Q: An asparagine on a helix of the target, a tetratricopeptide repeat family protein from an uncultured Gammaproteobacteria bacterium, meets both CDR1 and CDR2 of this nanobody. What surrounds it?

The target is: MLKADKNNCRIAASLIGNFYLHGKYGVKKDVNETIYWHRKAFFENEDIDAGLDLAIFYKNLAIKNKDNALHKKSIEVYQKMPPSTIISLLLH

The starting binder is: QVQLQESGGGLVQPGGSLRLSCAASGTDVRDNLMGWYRQAPGKERELVASIISKNTTNYAESVEGRFTISRDNVKNTLYLQMNSLKPEDTAMYYCRDRDSNSWGQGTQVTVSS

Here is the predicted structure of the unmutated complex.
Amino acid sequence: MLKADKNNCRIAASLIGNFYLHGKYGVKKDVNETIYWHRKAFFENEDIDAGLDLAIFYKNLAIKNKDNALHKKSIEVYQKMPPSTIISLLLH
Amino acid sequence: QVQLQESGGGLVQPGGSLRLSCAASGTDVRDNLMGWYRQAPGKERELVASIISKNTTNYAESVEGRFTISRDNVKNTLYLQMNSLKPEDTAMYYCRDRDSNSWGQGTQVTVSS
């Protein structure tokens, strides 16, 4: 999966997550794979955009399914972001 | 070591029901990304159902309304209740713990008149 280019490791995980989120390139939509790969991209590879997508995904699932544990998970992702990212999100 | 052991498969008539179980050891299934997958002969393995948390589940379109995934955190066991079974549900069914990247050995479900 990972390319020889060292800088592409982070991009590959979030790309795979998006394939499962949208059911693209021969994969069917899969919520567990979506969460797994976005968590890997954010927590292991420091992909901040994948973290934002993950937090939003947890929030939307929490609302759809009335699942407060997922709402808490969404908040936890935001809490682990750099402060500058959080301030930018609040101004919008 | 994480181990997953499926059971509950068998031969059943169309319209019948089965309940699959996946007993887990070496991991706590409480918060894990767990799911059931199936593979029919000559086909690729596909997601059937997944469970993220207590109230949040996801289903393949072909089984929605007929199958129900659940888990029992005390018994550390994942379940798949399969109702209104059809011949096209015939497959080897696998339990998966995505967090540990572990698969069970599978349990055969055969739906035939």
């Amino acid at each position: 999966m990972l390319k020889a280019d060292k800088n592409n490791c982070r991009i590959a995980a979030s790309l795979i997550g998006n394939f499962y989120l949208h059911g693209k390139y021969g994969v069917k939509k899969d919520v567990n794979e979506t969460i797994y790969w976005h968590r890997k991209a954010f927590f292991e590879n420091e992909d901040i955009d994948a973290g934002l997508d993950l937090a939003i995904f947890y929030k939307n699932l929490a609302i759809k399914n009335k699942d407060n544990a997922l709402h808490k998970k969404s908040i936890e992702v935001y809490q682990k972001m750099p402060p500058s990212t959080i301030i930018s999100l609040l101004l919008h | 070591q994480v181990q997953l052991q499926e059971s509950g498969g068998g031969l059943v008539q169309p319209g019948g029901s089965l309940r699959l179980s996946c007993a887990a050891s070496g991991t706590d299934v409480r918060d894990n990304l767990m799911g059931w997958y199936r593979q029919a002969p000559g086909k690729e393995r596909e997601l059937v159902a997944s469970i993220i948390s207590k109230n949040t589940t996801n289903y393949a379109e072909s089984v929605e309304g007929r199958f129900t995934i659940s888990r029992d955190n005390v018994k550390n066991t994942l379940y798949l209740q399969m109702n209104s079974l059809k011949p096209e549900d015939t497959a080897m069914y696998y339990c998966r713990d995505r967090d540990s990247n572990s698969w069970g050995q599978g349990t055969q479900v055969t739906v035939s008149s």

A: That is target Asn32, which touches binder Leu33 and Ser50 and forms a backbone hydrogen bond with binder Met34. Nearby, the binder's CDR2 covers target Val31, Ile35 and Leu70, while CDR3 pairs charges with target Glu33 and Arg39. Numbering is sequential along each chain, with no antibody scheme. All structures and binding changes here are predictions, and experiments might show otherwise.

Q: Call the best design so far the template, with each mutant built on it. What does changing binder aspartate 31 to glutamate do?

A: Computed binding goes up sharply, and this becomes the template. Neither side chain holds a steady target contact from this CDR1 position. Elsewhere, binder Tyr37 settles against target Asp30 and binder Ile52 against target Leu70, so the benefit may be indirect.

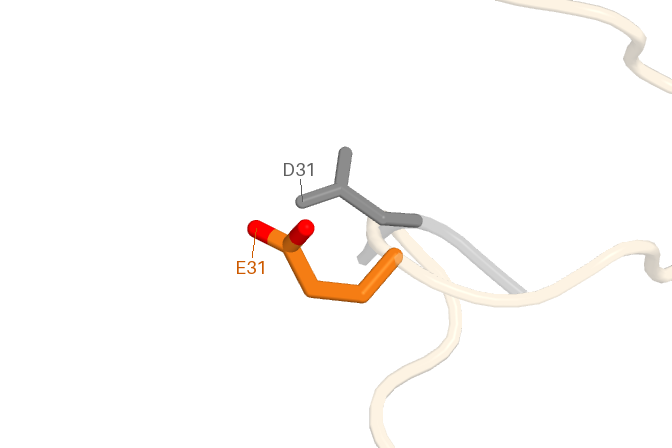
Aspartate 31 to glutamate, with the old side chain gray and the new orange; target residues, otherwise blue, are too distant to appear. The close-ups each come from a single predicted structure, whose polar contacts are dashed; some don't hold up in repeat predictions, and the text doesn't count them.

Q: What about asparagine 58 to serine, in CDR2?

A: Computed binding goes down a long way. Asn58 rests against target Val31, whereas the shorter serine finds no lasting partner. Despite new contacts elsewhere in CDR2, the framework loses the links from Tyr37 to target Asp30 and from Glu46 to target Lys28, which may explain the cost.

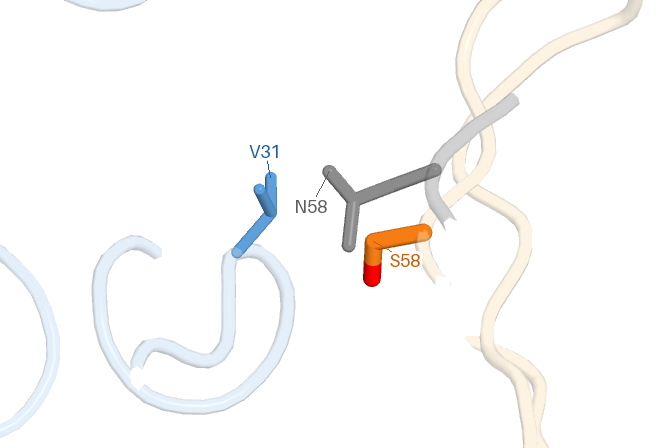
Asparagine 58 to serine, beside target Val31.

Q: And threonine 56 to valine, in the same loop?

A: It sends computed binding far down. Thr56 lies against target Asn65 and Leu70 and hydrogen-bonds to target Asp67. Valine has a similar shape but no hydroxyl to offer that aspartate. This is only a possible cause, since the mutant has no reliable predicted placement.

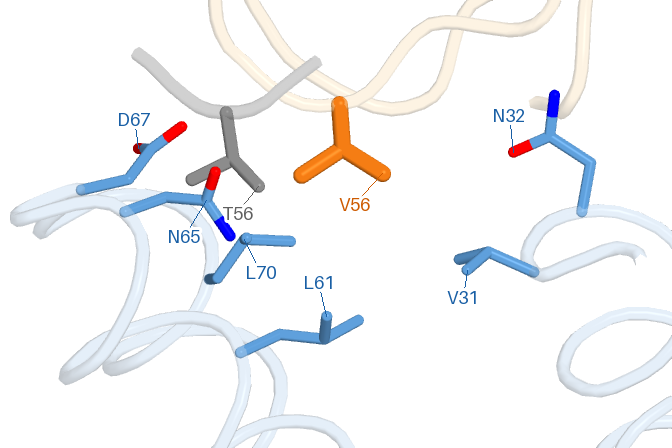
Threonine 56 to valine, with target residues including Asn65, Asp67 and Leu70.

Q: Suppose isoleucine 52 to leucine accompanies threonine 56 to valine?

A: Again computed binding goes down heavily. In the template, CDR2's Ile52 sits against target Val31 and Leu70. The mutant cannot be placed with confidence, so its contacts and the leucine's own effect remain unclear.

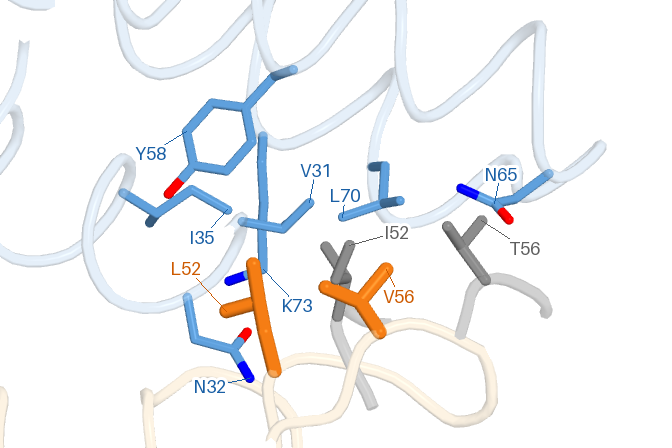
Isoleucine 52 to leucine and threonine 56 to valine, with target residues including Val31, Asn65 and Leu70.

Q: How does aspartate 99 to leucine fare in CDR3?

A: Computed binding goes down. Asp99 forms a salt bridge with target Arg39, while the uncharged leucine only grazes target Tyr36. Binder Leu33 gains a backbone hydrogen bond to target Asn32, apparently too little to replace the charge pair.

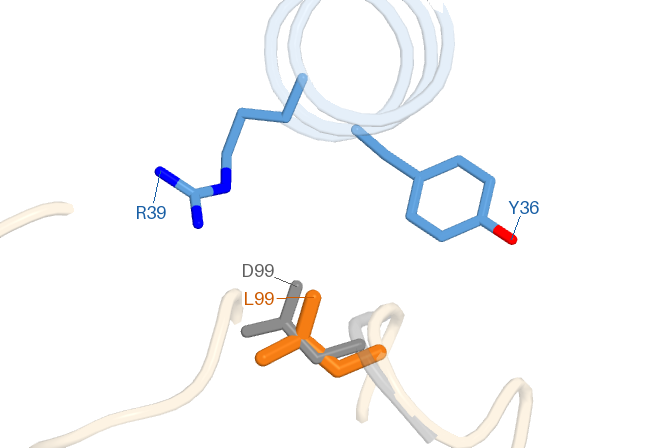
Aspartate 99 to leucine, near target Tyr36 and Arg39.

Q: What happens with threonine 56 to valine and asparagine 58 to serine together?

A: Computed binding goes up, and both substitutions enter the template. The binder shifts, and Val56 trades the threonine's contacts for a nonpolar contact with target Val31 and a backbone hydrogen bond to target Asn32. Position 58 leaves that Val31, and its new hydroxyl bonds to target Asp30.

In CDR1, Glu31 now reaches target Ala69 and Lys72, and the binder's own Asn32 bonds to target Lys73. Binder Leu33 loses target Ile35, and binder Tyr37 loses target Asp30. Each substitution is very costly alone, so they seem to support the shifted arrangement only as a pair.

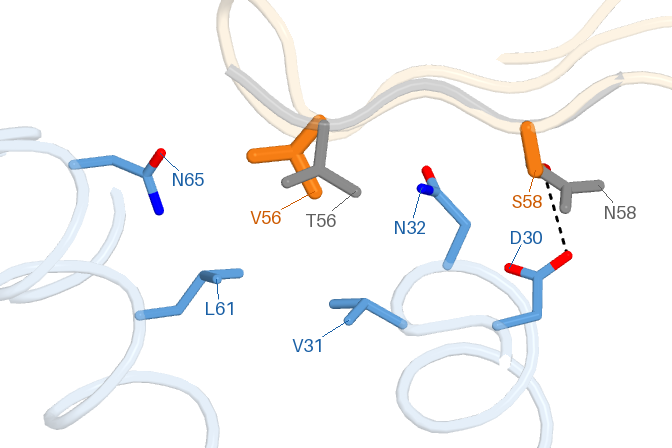
Threonine 56 to valine and asparagine 58 to serine near target Asp30, Val31 and Asn32, with the old binder overlaid on the new pose.

Q: What does isoleucine 51 to threonine do?

A: This takes computed binding steeply down. Ile51, in CDR2, makes a backbone hydrogen bond to target Asn32, which threonine hardly reaches. Since the bond involves backbone, the larger nonpolar side chain probably helps by holding the loop in position.

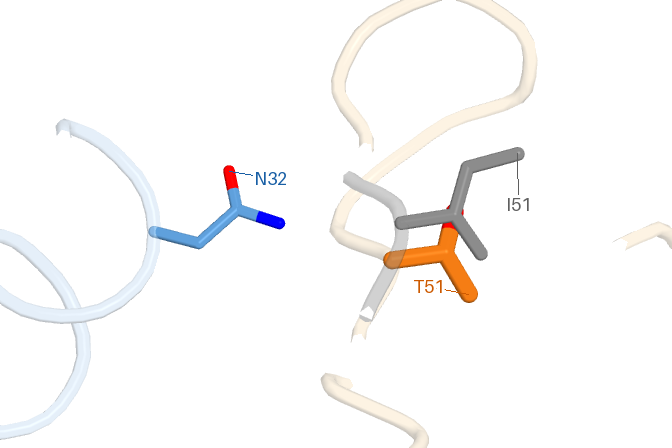
Isoleucine 51 to threonine, beside target Asn32.

Q: And glutamate 31 to aspartate with isoleucine 52 to leucine?

A: Computed binding goes down for this pair. Asp31 keeps target Ala69 and gains a backbone hydrogen bond to target Lys73, but lacks the salt bridge to target Lys72. Leu52, branched differently from isoleucine, retains target Leu70 while losing target Asn32 and Ile35. Binder Ser53 also loses its bond to target Asp67. Neither substitution can be blamed alone.

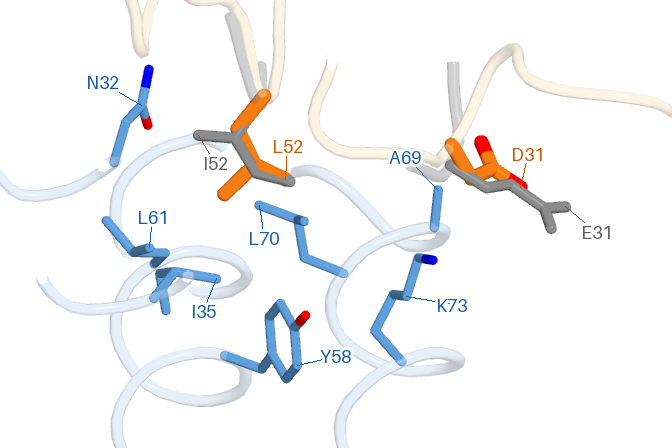
Isoleucine 52 to leucine and glutamate 31 to aspartate, with target residues including Asn32, Ile35, Ala69 and Leu70.

Q: What about leucine 33 to isoleucine, in CDR1?

A: Computed binding goes down markedly. Leu33 touches target Asn32 and Tyr36, and isoleucine adds target Ile35 and Arg39. However, the binder shifts, gaining framework contacts with target Asp30 and Asn32 while CDR1 releases target Ala69, Lys72 and Lys73. Those losses seem to outweigh the gains.

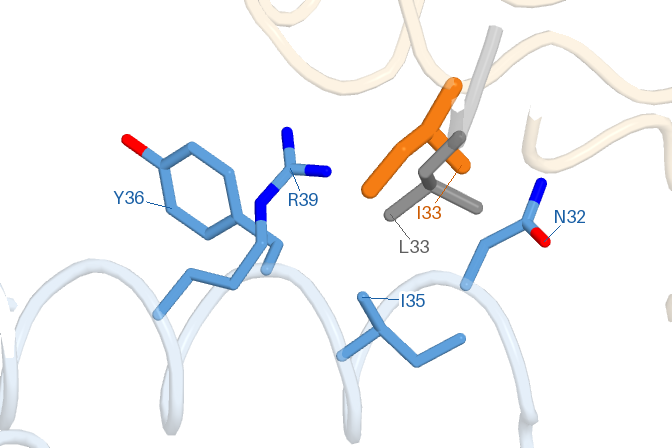
Leucine 33 to isoleucine, among target Asn32, Ile35, Tyr36 and Arg39.

Q: Suppose glutamate 31 to aspartate comes with serine 50 to glycine?

A: Down goes computed binding, by a wide margin. The binder adopts a different pose, with Asp31 on target Ile75 instead of Ala69 and Lys72. Ser50 in CDR2 sits against target Asn32, but glycine merely brushes target Ile86 and Leu90. Removing that side chain may loosen the fit, though this mutant does not isolate its effect.

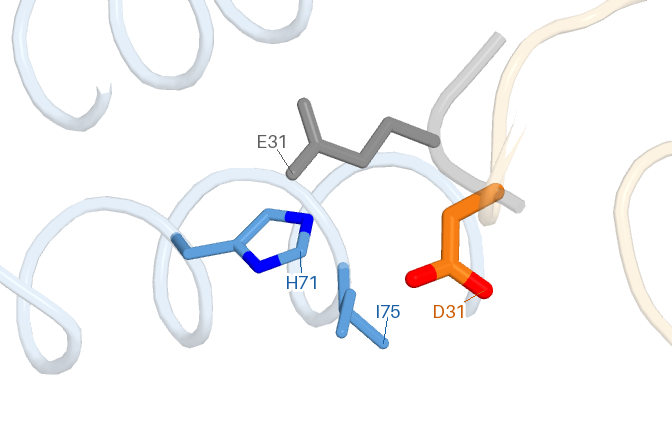
Glutamate 31 to aspartate near target His71 and Ile75, with the old binder overlaid on the new pose.

Q: How does isoleucine 51 to valine turn out?

A: Computed binding goes down greatly. The backbone bond to target Asn32 disappears, and valine has no stable contact. The binder shifts, regaining some starting contacts but losing CDR1's hold on target Ala69, Lys72 and Lys73. Both valine and threonine are smaller than isoleucine, which suggests that bulk matters here and nonpolar character is not enough.

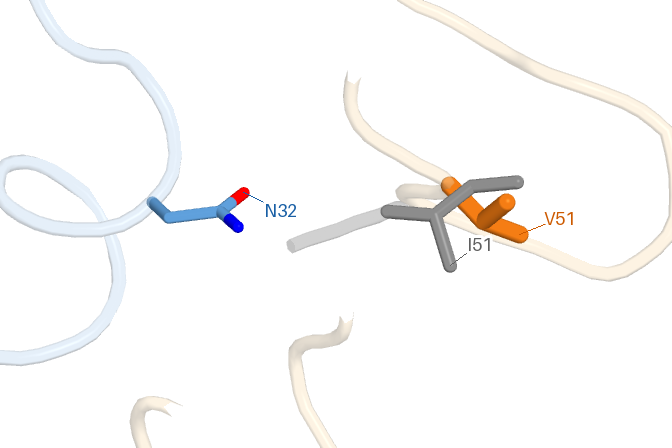
Isoleucine 51 to valine, beside target Asn32.

Q: And serine 58 to threonine?

A: That drives computed binding far down. Ser58 hydrogen-bonds to target Asp30. Threonine keeps a hydroxyl, and its extra methyl might crowd the site, but there is no trustworthy pose to confirm this.

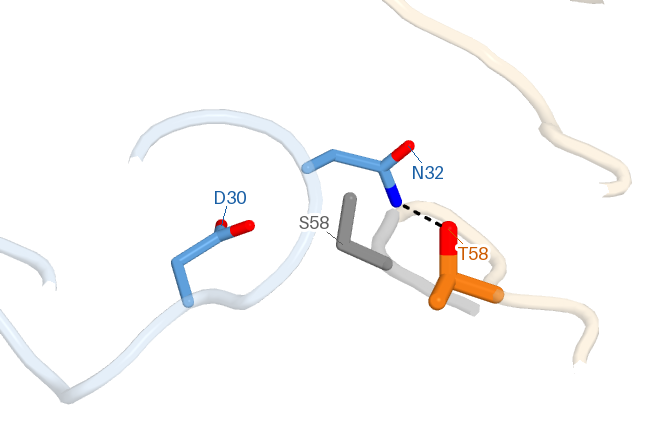
Serine 58 to threonine, near target Asp30 and Asn32.

Q: What follows from valine 56 to leucine?

A: Computed binding goes down substantially. Leucine keeps the backbone bond to target Asn32 but lies against target Leu61 instead of Val31, and binder Ile52 loses its packing against that asparagine. The longer side chain seems a poorer fit for this spot.

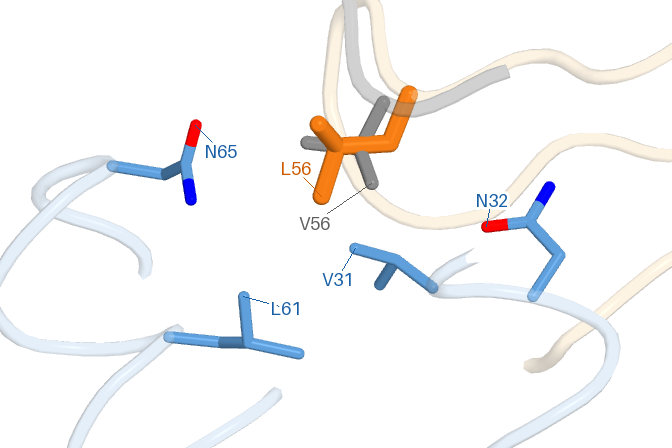
Valine 56 to leucine, among target Val31, Asn32, Leu61 and Asn65.

Q: What about isoleucine 52 to leucine with arginine 98 to leucine?

A: Together they bring computed binding sharply down. In the template, Ile52 contacts target Asn32, Ile35 and Leu70, while CDR3's Arg98 pairs with target Glu33 and leans on target Tyr36. Leucine cannot form that salt bridge, but with paired substitutions and an uncertain pose, the cause is unresolved.

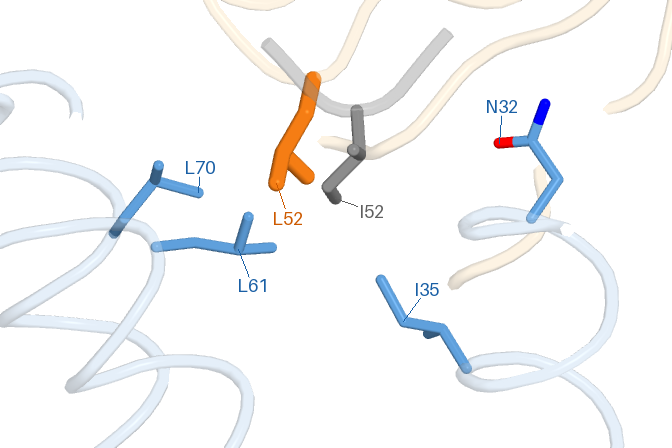
Isoleucine 52 to leucine, among target Asn32, Ile35, Leu61 and Leu70.

Q: And aspartate 99 to glutamate?

A: Computed binding goes up, and the template takes this substitution. Both side chains form salt bridges with target Arg39 and Lys73, so the local contacts do not explain the gain. Elsewhere, binder Glu44 pairs with target Lys3 and binder Ser58 bonds to target Asn32, while binder Ile52 loses its packing there. Glutamate's extra reach may permit these adjustments.

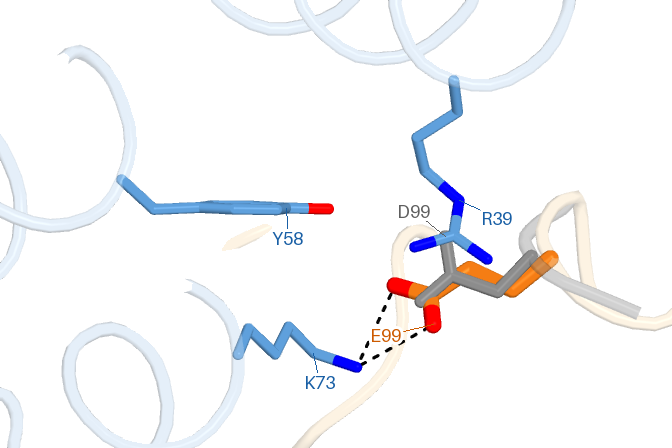
Aspartate 99 to glutamate, near target Arg39, Tyr58 and Lys73.

Q: What does serine 50 to tryptophan do?

A: Computed binding goes down a great deal. Ser50 nestles against target Asn32 and makes a backbone hydrogen bond to it. Tryptophan instead lies on target Ile86 and Leu90 in a different pose, plausibly because its large ring cannot fit where serine does.

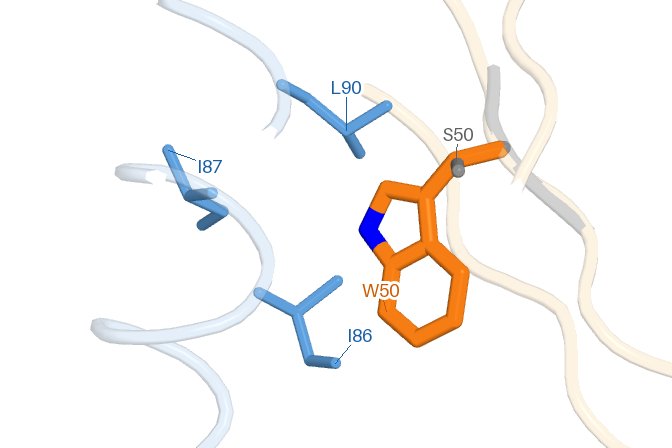
Serine 50 to tryptophan near target Ile86, Ile87 and Leu90, with the old binder overlaid on the new pose.

Q: Which design comes out best overall?

A: The one carrying aspartate 31 to glutamate, threonine 56 to valine, asparagine 58 to serine and aspartate 99 to glutamate. Its computed binding is far above the start's, and its interface is predicted with confidence.

Its sequence is: QVQLQESGGGLVQPGGSLRLSCAASGTDVRENLMGWYRQAPGKERELVASIISKNVTSYAESVEGRFTISRDNVKNTLYLQMNSLKPEDTAMYYCRDRESNSWGQGTQVTVSS

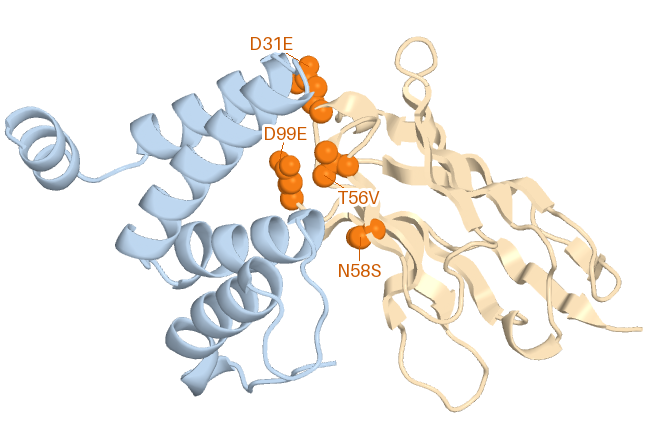
The whole final complex, with the target pale blue, the binder pale orange and side chains that differ from the start as orange spheres.

Q: So what does this target want from a binder?

A: The predictions favor a CDR2 fitted closely around target Asn32, with backbone hydrogen bonds from binder Ser50, Ile52 and Val56. Branched nonpolar side chains cover the neighboring surface: Ile52 on target Ile35 and Leu70, and Val56 on target Val31. That valine needs the small, polar Ser58, which bonds to target Asp30 and Asn32. Binder Ser53 bonds to target Asp67, and binder Ile51 seems to brace the loop.

Around this core, they favor complementary charges, with binder Arg98 facing target Glu33 and binder Glu99 facing target Arg39 and Lys73. In CDR1, they favor Leu33 against target Asn32 and Tyr36, and Glu31 beside target Ala69 and Lys73.

They disfavor leucine in place of the acid at binder position 99, a bulky ring at 50 and smaller side chains at 51. Even conservative substitutions, such as isoleucine at 33, leucine at 56 or threonine at 58, carry large predicted costs, and positions 56 and 58 are best judged together.